The target was a bacterial carbamoyl-phosphate synthase (glutamine-hydrolyzing), possibly a single domain of it.

Target sequence: MSNGPGDPLAVTYGIETVKKLLGKVPLFGICLGHQILALALGASTFKLKFGHRGINHPVRNNEKNTVEITSQNHGFAVDLDSLPPNVISTHINLNDNTSGGIRCTDIPAFSVQYHPESSPGPHDSRYLFNQFIEMMNA

Starting minibinder sequence: QLENYIGVINNPPPDPDVTLEETAARVQRILREEFRRRHGSRRRSLEFDPPRPLDERTLLILVRKVQ

Predicted starting complex, target first:
């Protein structure tokens, strides 16, 4: 059993809490919250050999067709092959093609693996917070 | 009056000087700033409950619109 430090499966309470909130309120997952949201949606995660830790990780946003420089600090990643049909990959870490973010197509929920609140660039991640605010109005 | 729950789930960023609580405060500040810019008004604002722990490294940030 490999529920070591940083393993998102070790947050059973968080996963169950998110499951109860899905479809009821807008949700925005950040870092571990990306992994918890994915698990709550029925996806799975896997352990990275070395993790992603730093302030200069390039992530492609496939919805905006942009690349962001991101702050990351995580040891597990969401398995994109495990995403259910109502969940799409929106962001990809360009260093190794692991998930950088996901979005539900049928309910107001999305997440990113990186830390948009600690972005190294002055403009890179504010749009995610605006996206969440737009969802609050729905 | 309608209340919206907003779940934002955090883990600390890679800066060792930043706590989980400071990370949550940054999220709240950015949400307030972007909400003000979007609505351009002092009449509407965001109210935050104290962040709720989901586990030792994860907070649920709860926010409502104030009429």
């Amino acid at each position: 059993m490999s529920n070591g430090p940083g393993d998102p499966l070790a947050v059973t309470y968080g996963i169950e809490t998110v499951k109860k909130l899905l479809g009821k309120v807008p949700l925005f997952g950040i870092c571990l919250g990306h992994q918890i949201l994915a698990l709550a949606l029925g996806a799975s995660t896997f352990k990275l050999k070395f993790g992603h830790r730093g302030i200069n990780h390039p992530v492609r946003n496939n919805e905006k067709n942009t690349v962001e420089i991101t702050s990351q600090n995580h040891g597990f990643a969401v398995d994109l092959d495990s995403l259910p049909p109502n969940v799409i990959s929106t962001h990809i870490n360009l260093n190794d093609n692991t998930s950088g973010g996901i979005r539900c197509t049928d309910i107001p929920a999305f997440s990113v693996q990186y830390h948009p609140e600690s972005s190294p660039g002055p403009h890179d991640s504010r749009y995610l917070f605006n996206q969440f605010i737009e969802m609050m109005n729905a | 009056q309608l209340e919206n729950y907003i779940g934002v789930i955090n883990n600390p960023p890679p800066d060792p000087d930043v706590t989980l609580e400071e990370t949550a405060a940054r999220v709240q500040r950015i949400l307030r700033e972007e909400f003000r810019r979007r609505h351009g008004s002092r009449r509407r604002s965001l109210e935050f409950d104290p962040p709720r722990p989901l586990d030792e490294r994860t907070l649920l940030i709860l926010v409502r619109k104030v009429q």

All structures and binding outcomes described here were predicted computationally, and none was measured.

## Variant 1: I6V + R29S + L31S

With I6V + R29S + L31S, predicted affinity fell sharply. The variant could not be placed reliably on the target, so only the old contacts offer clues. In the binder's helix, L31 had rested against target F129 and I133, while R29 sat near the like-charged target R126. On the first strand, I6 had grazed target P26 and F132. Putting a small, polar serine against hydrophobic residues at 31 is a plausible cause, though it was not tested alone.

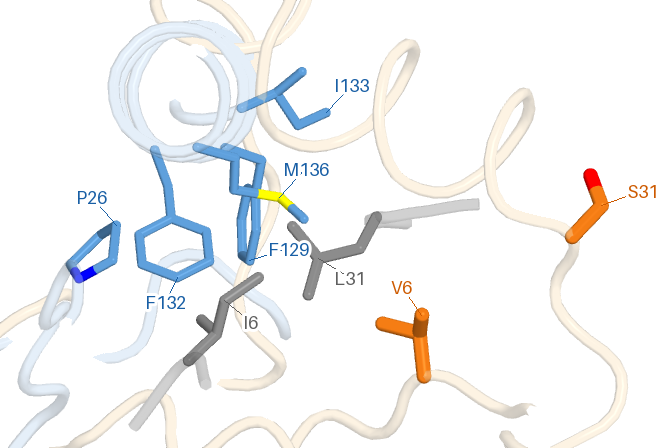
I6V and L31S, laid onto the earlier pose, near target P26, F129, F132 and I133, with old side chains gray, new ones orange and target residues blue. The close-ups each come from a single predicted structure, whose polar contacts are dashed; only those that persist from model to model count as bonds in the text.

## Variant 2: N10I + N11Q + V63I

Predicted affinity dropped steeply for N10I + N11Q + V63I. Binder position 10 still touched target I30. In the following loop, N11 had made a backbone hydrogen bond to target H115, whereas Q11 lay against target L32 instead. On the fourth strand, I63 met target F132 more weakly than valine had. Either the lost bond or the looser fit could have contributed.

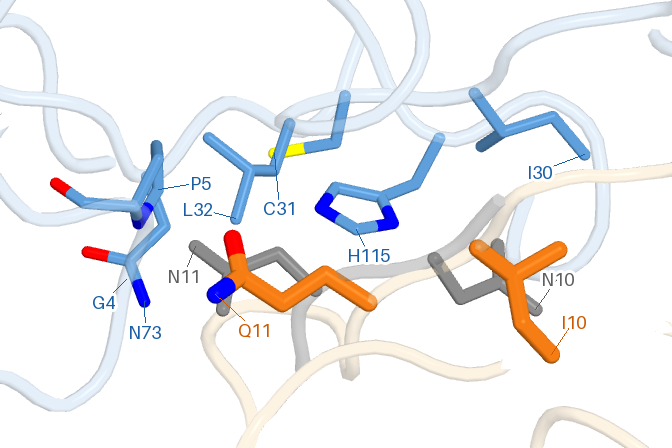
N11Q and N10I beside target I30, C31, L32, N73 and H115.

## Variant 3: E34T + F35L + D55E

E34T + F35L + D55E brought a large fall in predicted affinity. In the binder's helix, T34 touched target F129, N130 and I133 but lacked glutamate's salt bridge to target R126, and L35 only brushed the I133 that phenylalanine had covered. On the third strand, E55 added hydrogen bonds to the backbone of target Y13 and G14. The whole binder shifted, however, and its V27 and I30 lost helix contacts, which may have outweighed the new bonds.

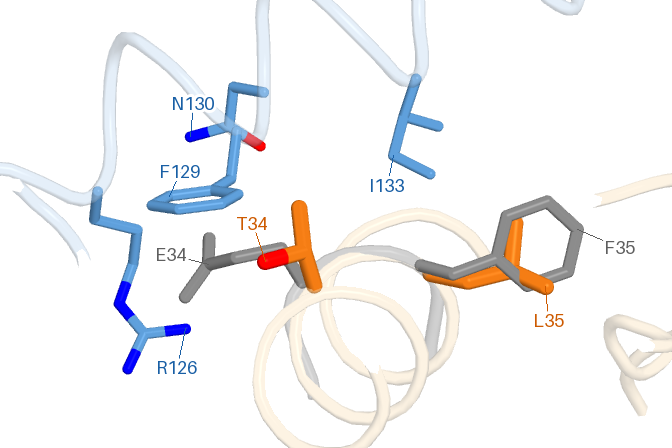
E34T and F35L facing target R126, F129, N130 and I133.

## Variant 4: L54A

L54A alone lowered predicted affinity. From the binder's third strand, leucine had lain across target Y13, G14 and T17, and alanine scarcely reached the first two. Glycine leaves room on a helix surface for a partner's side chain, and a methyl group was probably too small to fill it. A new contact between binder R57 and target P5 did not make up the difference.

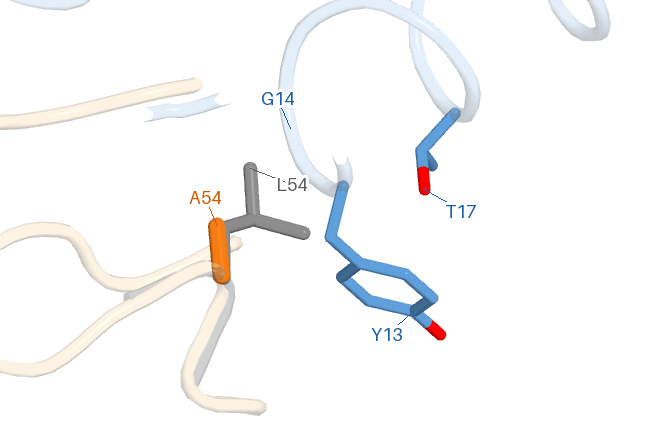
L54A against target Y13, G14 and T17.

## Variant 5: I6A + V27I + H39Y

Predicted affinity rose with I6A + V27I + H39Y, which became the working design. Although smaller than isoleucine, A6 fitted more closely against target P26, F132 and M136. Binder G7 gained backbone hydrogen bonding with target P26, while binder V8 and I9 reached target F132 and V18. In the helix, Y39 settled against target I133, and I27 kept target E117 but lost F129. Less bulk at 6 may have let the strand approach the target, but the three changes share the credit.

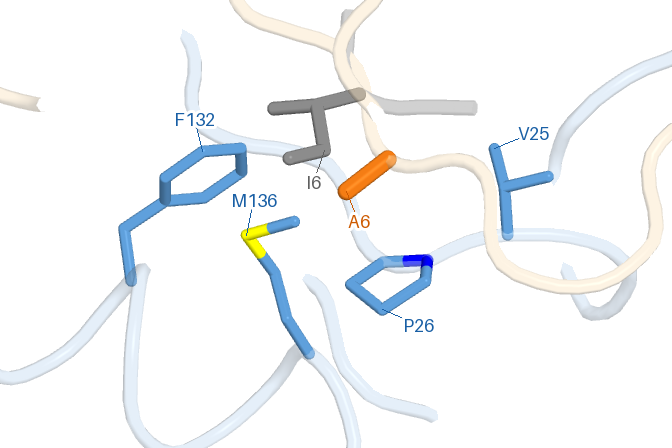
I6A among target V25, P26, F132 and M136.

## Variant 6: E33K + E34S + R44Q

E33K + E34S + R44Q left predicted affinity about level and was not kept. Both glutamates in the binder's helix had formed salt bridges with target R126. K33 made no lasting contact, S34 hydrogen-bonded to target N130, and loop position 44 stayed clear of the target. These salt bridges therefore seemed dispensable, perhaps because water competes well for exposed charges. That also makes the lost bridge a less convincing explanation for variant 3.

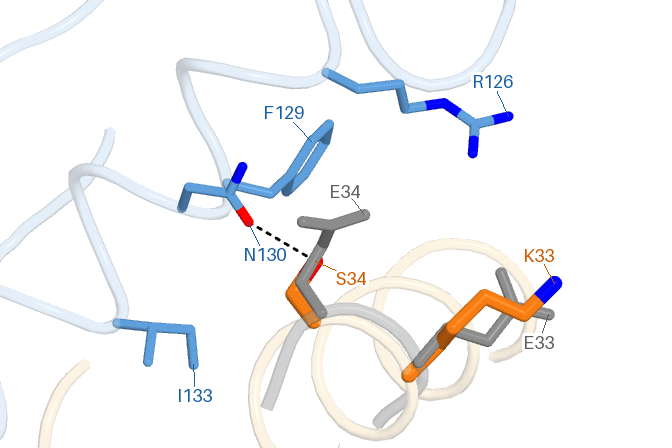
E34S and E33K near target R126, F129, N130 and I133.

## Variant 7: L60F

Under L60F, predicted affinity fell. Leucine on the binder's fourth strand had touched target L21, and phenylalanine touched both L21 and L27. The contacts do not explain the decline, although a rigid ring might fit this space less comfortably than leucine.

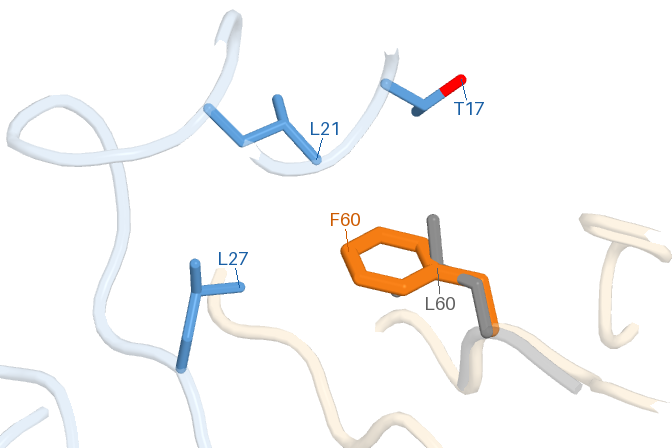
L60F beside target T17, L21 and L27.

## Variant 8: V8A

V8A made little difference to predicted affinity, and the working design kept its valine. On the binder's first strand, V8 had nestled against target F28, I30 and F132, whereas alanine only skimmed the two rings. Neighbouring binder residues lost contacts too, but binder T23, I27 and T58 gained target E117, I30 and I36, respectively. Those gains may have offset the losses.

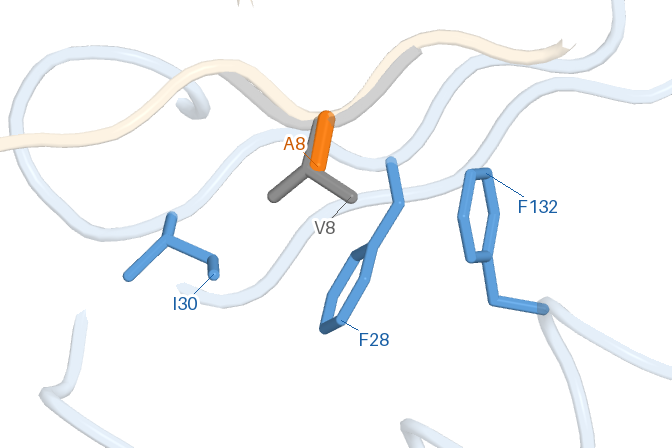
V8A facing target F28, I30 and F132.

## Variant 9: N11D + E22Q + K65A

N11D + E22Q + K65A raised predicted affinity and was carried forward. Binder D11 stayed against target C31 and L32, though without asparagine's hydrogen bond to the L32 backbone. Position 22 had no lasting target contact in either form. On the fourth strand, A65 gave up lysine's hydrogen bond to target M136 and only grazed that residue. Binder T23 gained target E117, while binder N10 loosened from target I30. These contacts offer no clear reason for the rise.

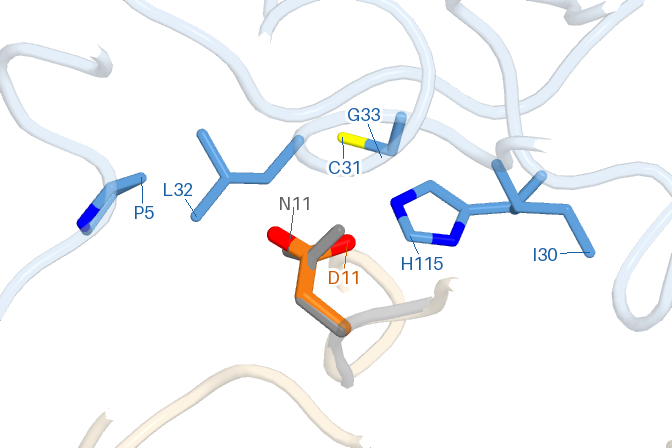
N11D near target I30, C31, L32, G33 and H115.

## Variant 10: R38F

The single change R38F sent predicted affinity far down. Arginine, late in the binder's helix, had lain along target E134 and formed a salt bridge with it. With phenylalanine, no dependable binding arrangement emerged. A nonpolar ring cannot pair with a carboxylate, so this charge pair may matter more than those at target R126, although the ring's shape could also have been at fault.

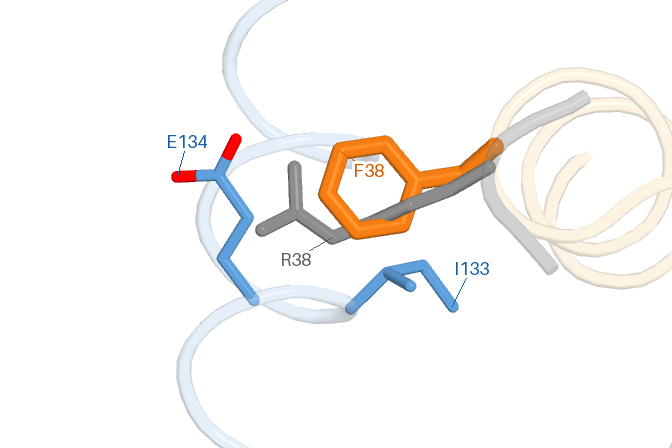
R38F next to target I133 and E134.

## Variant 11: I9H

Predicted affinity declined with I9H. Binder I9 had touched target V18 and G33 while its backbone paired with target F28 and I30. Histidine kept only the I30 pairing and lay against target L32. Binder G7 also lost its backbone pairing with target P26, and binder V8 lost target F132. A polar ring in this hydrophobic spot probably disturbed the alignment of the first strand.

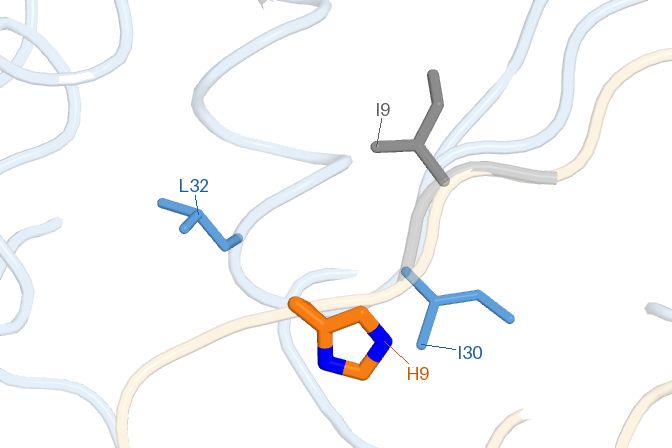
I9H with target I30 and L32, the old binder laid onto the new pose.

## Variant 12: Y5W + A6E + P13A

For Y5W + A6E + P13A, predicted affinity went down. Binder W5 merely brushed target V25. E6 kept alanine's neighbours, target P26, F132 and M136, but brought a charge into that nonpolar patch. In the binder's loop, A13 lost proline's close fit against target H115. The cost of shielding a charge from water, or a more flexible loop, could explain the fall.

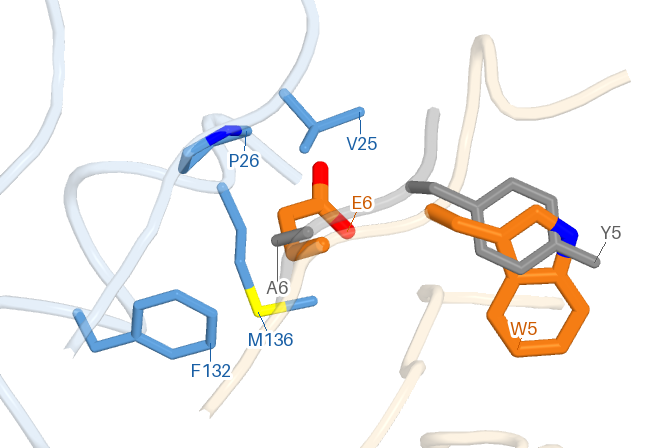
A6E and Y5W beside target V25, P26, F132 and M136.

## Variant 13: P13K + D55W + V63I

A steep loss of predicted affinity followed P13K + D55W + V63I. Binder K13 traded proline's contact with target H115 for a backbone hydrogen bond to target N73. W55 lost aspartate's contact with target V11, and I63 lost valine's contacts with target F132 and M136. The binder also moved on the target. With several separate sites disrupted together, no single change can be blamed.

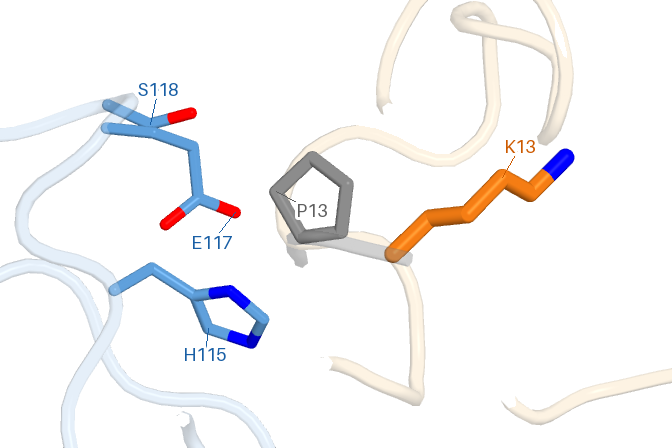
P13K near target H115, E117 and S118.

## Variant 14: D11V + P14F + Y39L

With D11V + P14F + Y39L, predicted affinity fell heavily. The binder's position became too uncertain to read new contacts. Previously, binder D11 had touched target C31 and L32, P14 had touched target N73 and H115, and Y39 had rested on target I133 while hydrogen-bonding to target N137. Leucine cannot make that side-chain bond, and the other two changes may have reshaped the proline-rich loop.

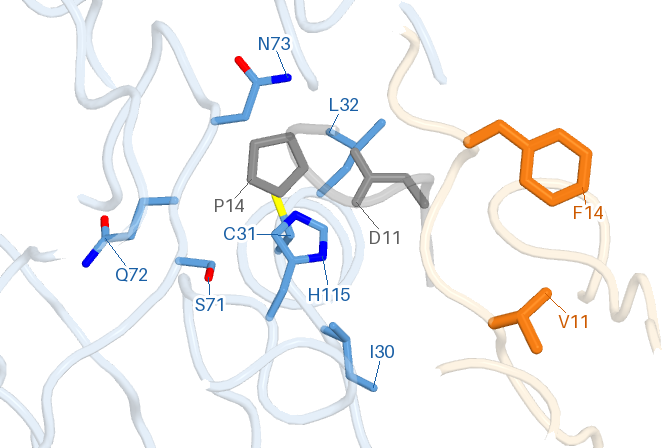
P14F and D11V, laid onto the earlier pose, near target C31, L32, N73 and H115.

## Variant 15: L54F + V63I + R64Y

L54F + V63I + R64Y cut predicted affinity sharply. Binder F54 kept leucine's partners and added target V11 and V18. On the fourth strand, I63 kept target F132 but lost M136, and Y64 lost arginine's faint touch on M136. Every variant carrying V63I fared much worse and showed reduced contact there, suggesting that isoleucine fits poorly. It was never tested alone, though, and crowding by F54 remains possible.

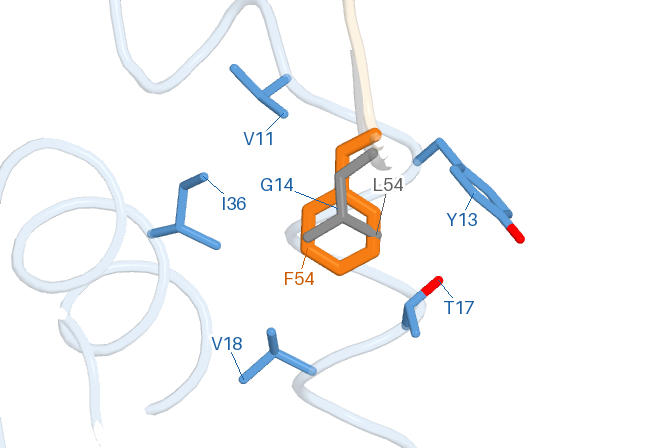
L54F against target V11, Y13, G14, T17 and V18.

## Variant 16: G7Y + I9V + P14T

Predicted affinity decreased for G7Y + I9V + P14T. Binder Y7 reached target V18, L21 and L27 but lost glycine's backbone pairing with target P26. The shorter V9 kept its backbone bonds and lost target V18, while T14 kept target N73 and lost H115. The added ring may have been poor compensation for weaker strand pairing and loop contact.

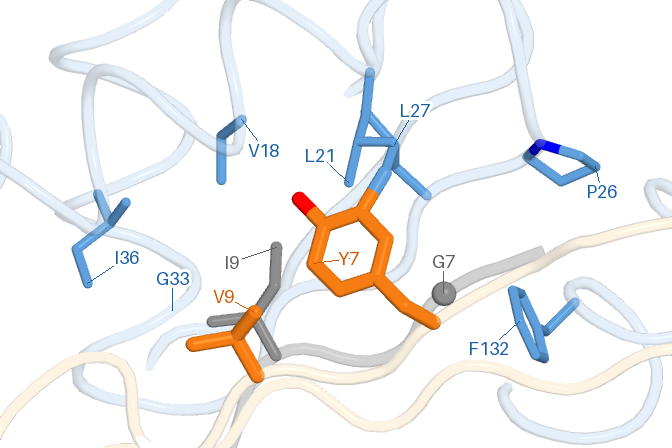
G7Y and I9V among target V18, L21, P26, L27 and G33.

## Variant 17: N10F

N10F increased predicted affinity and joined the working design. On the binder's first strand, asparagine had only grazed target I30, whereas phenylalanine sat firmly against it. Binder I9 also gained target L27, although binder V8 lost target F28. Covering isoleucine with a nonpolar ring probably supplied the benefit. Variant 2 had also put a hydrophobic residue here, but its other changes obscured the effect.

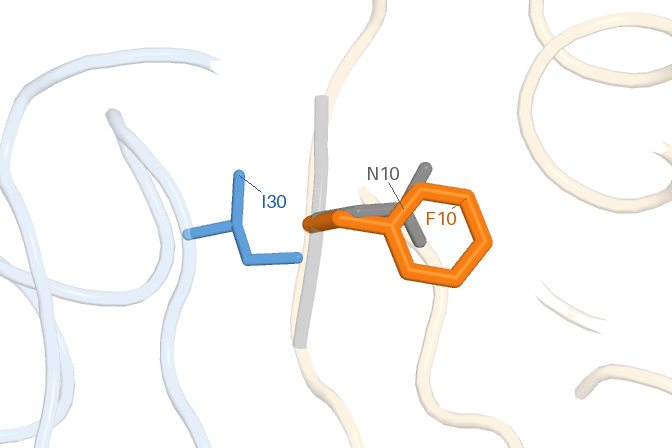
N10F against target I30.

## The resulting design

The best design overall was variant 17, carrying I6A + N10F + N11D + E22Q + V27I + H39Y + K65A. Its predicted affinity was far above the starting design's, and its interface was modelled with confidence.

Final sequence: QLENYAGVIFDPPPDPDVTLEQTAARIQRILREEFRRRYGSRRRSLEFDPPRPLDERTLLILVRAVQ

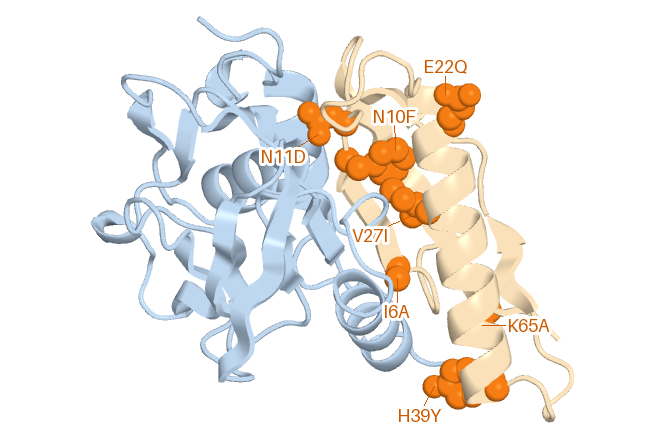
The final complex, with the target pale blue, the binder pale orange and side chains that differ from the start as orange spheres.

## What the predictions favor

The predictions favor a binder strand paired backbone to backbone with target P26, F28 and I30. The best version had small residues at binder 6 and 7, isoleucine at 9 against target V18 and L27, and phenylalanine at 10 over target I30. Position 8 tolerated alanine. The following loop did best with D11 and its prolines, near target C31, L32, N73 and H115.

Along the binder's helix, they favor hydrophobic L31, F35 and Y39 around target I133, with arginine at 38 opposite target E134. The salt bridges to target R126 appeared optional. Elsewhere, medium-sized aliphatic side chains did best: binder L54 over target G14, L60 against target L21, and V63 against target F132 and M136.

Single changes argue against histidine at 9, alanine at 54 and phenylalanine at 38 or 60. Combined changes suggest, less firmly, avoiding charge at 6, bulk at 7, serine at 31, isoleucine at 63 and replacement of the prolines at 13 and 14. Extra contacts alone were an unreliable guide to predicted affinity, which tended to fall when strand pairing was lost or the binder shifted.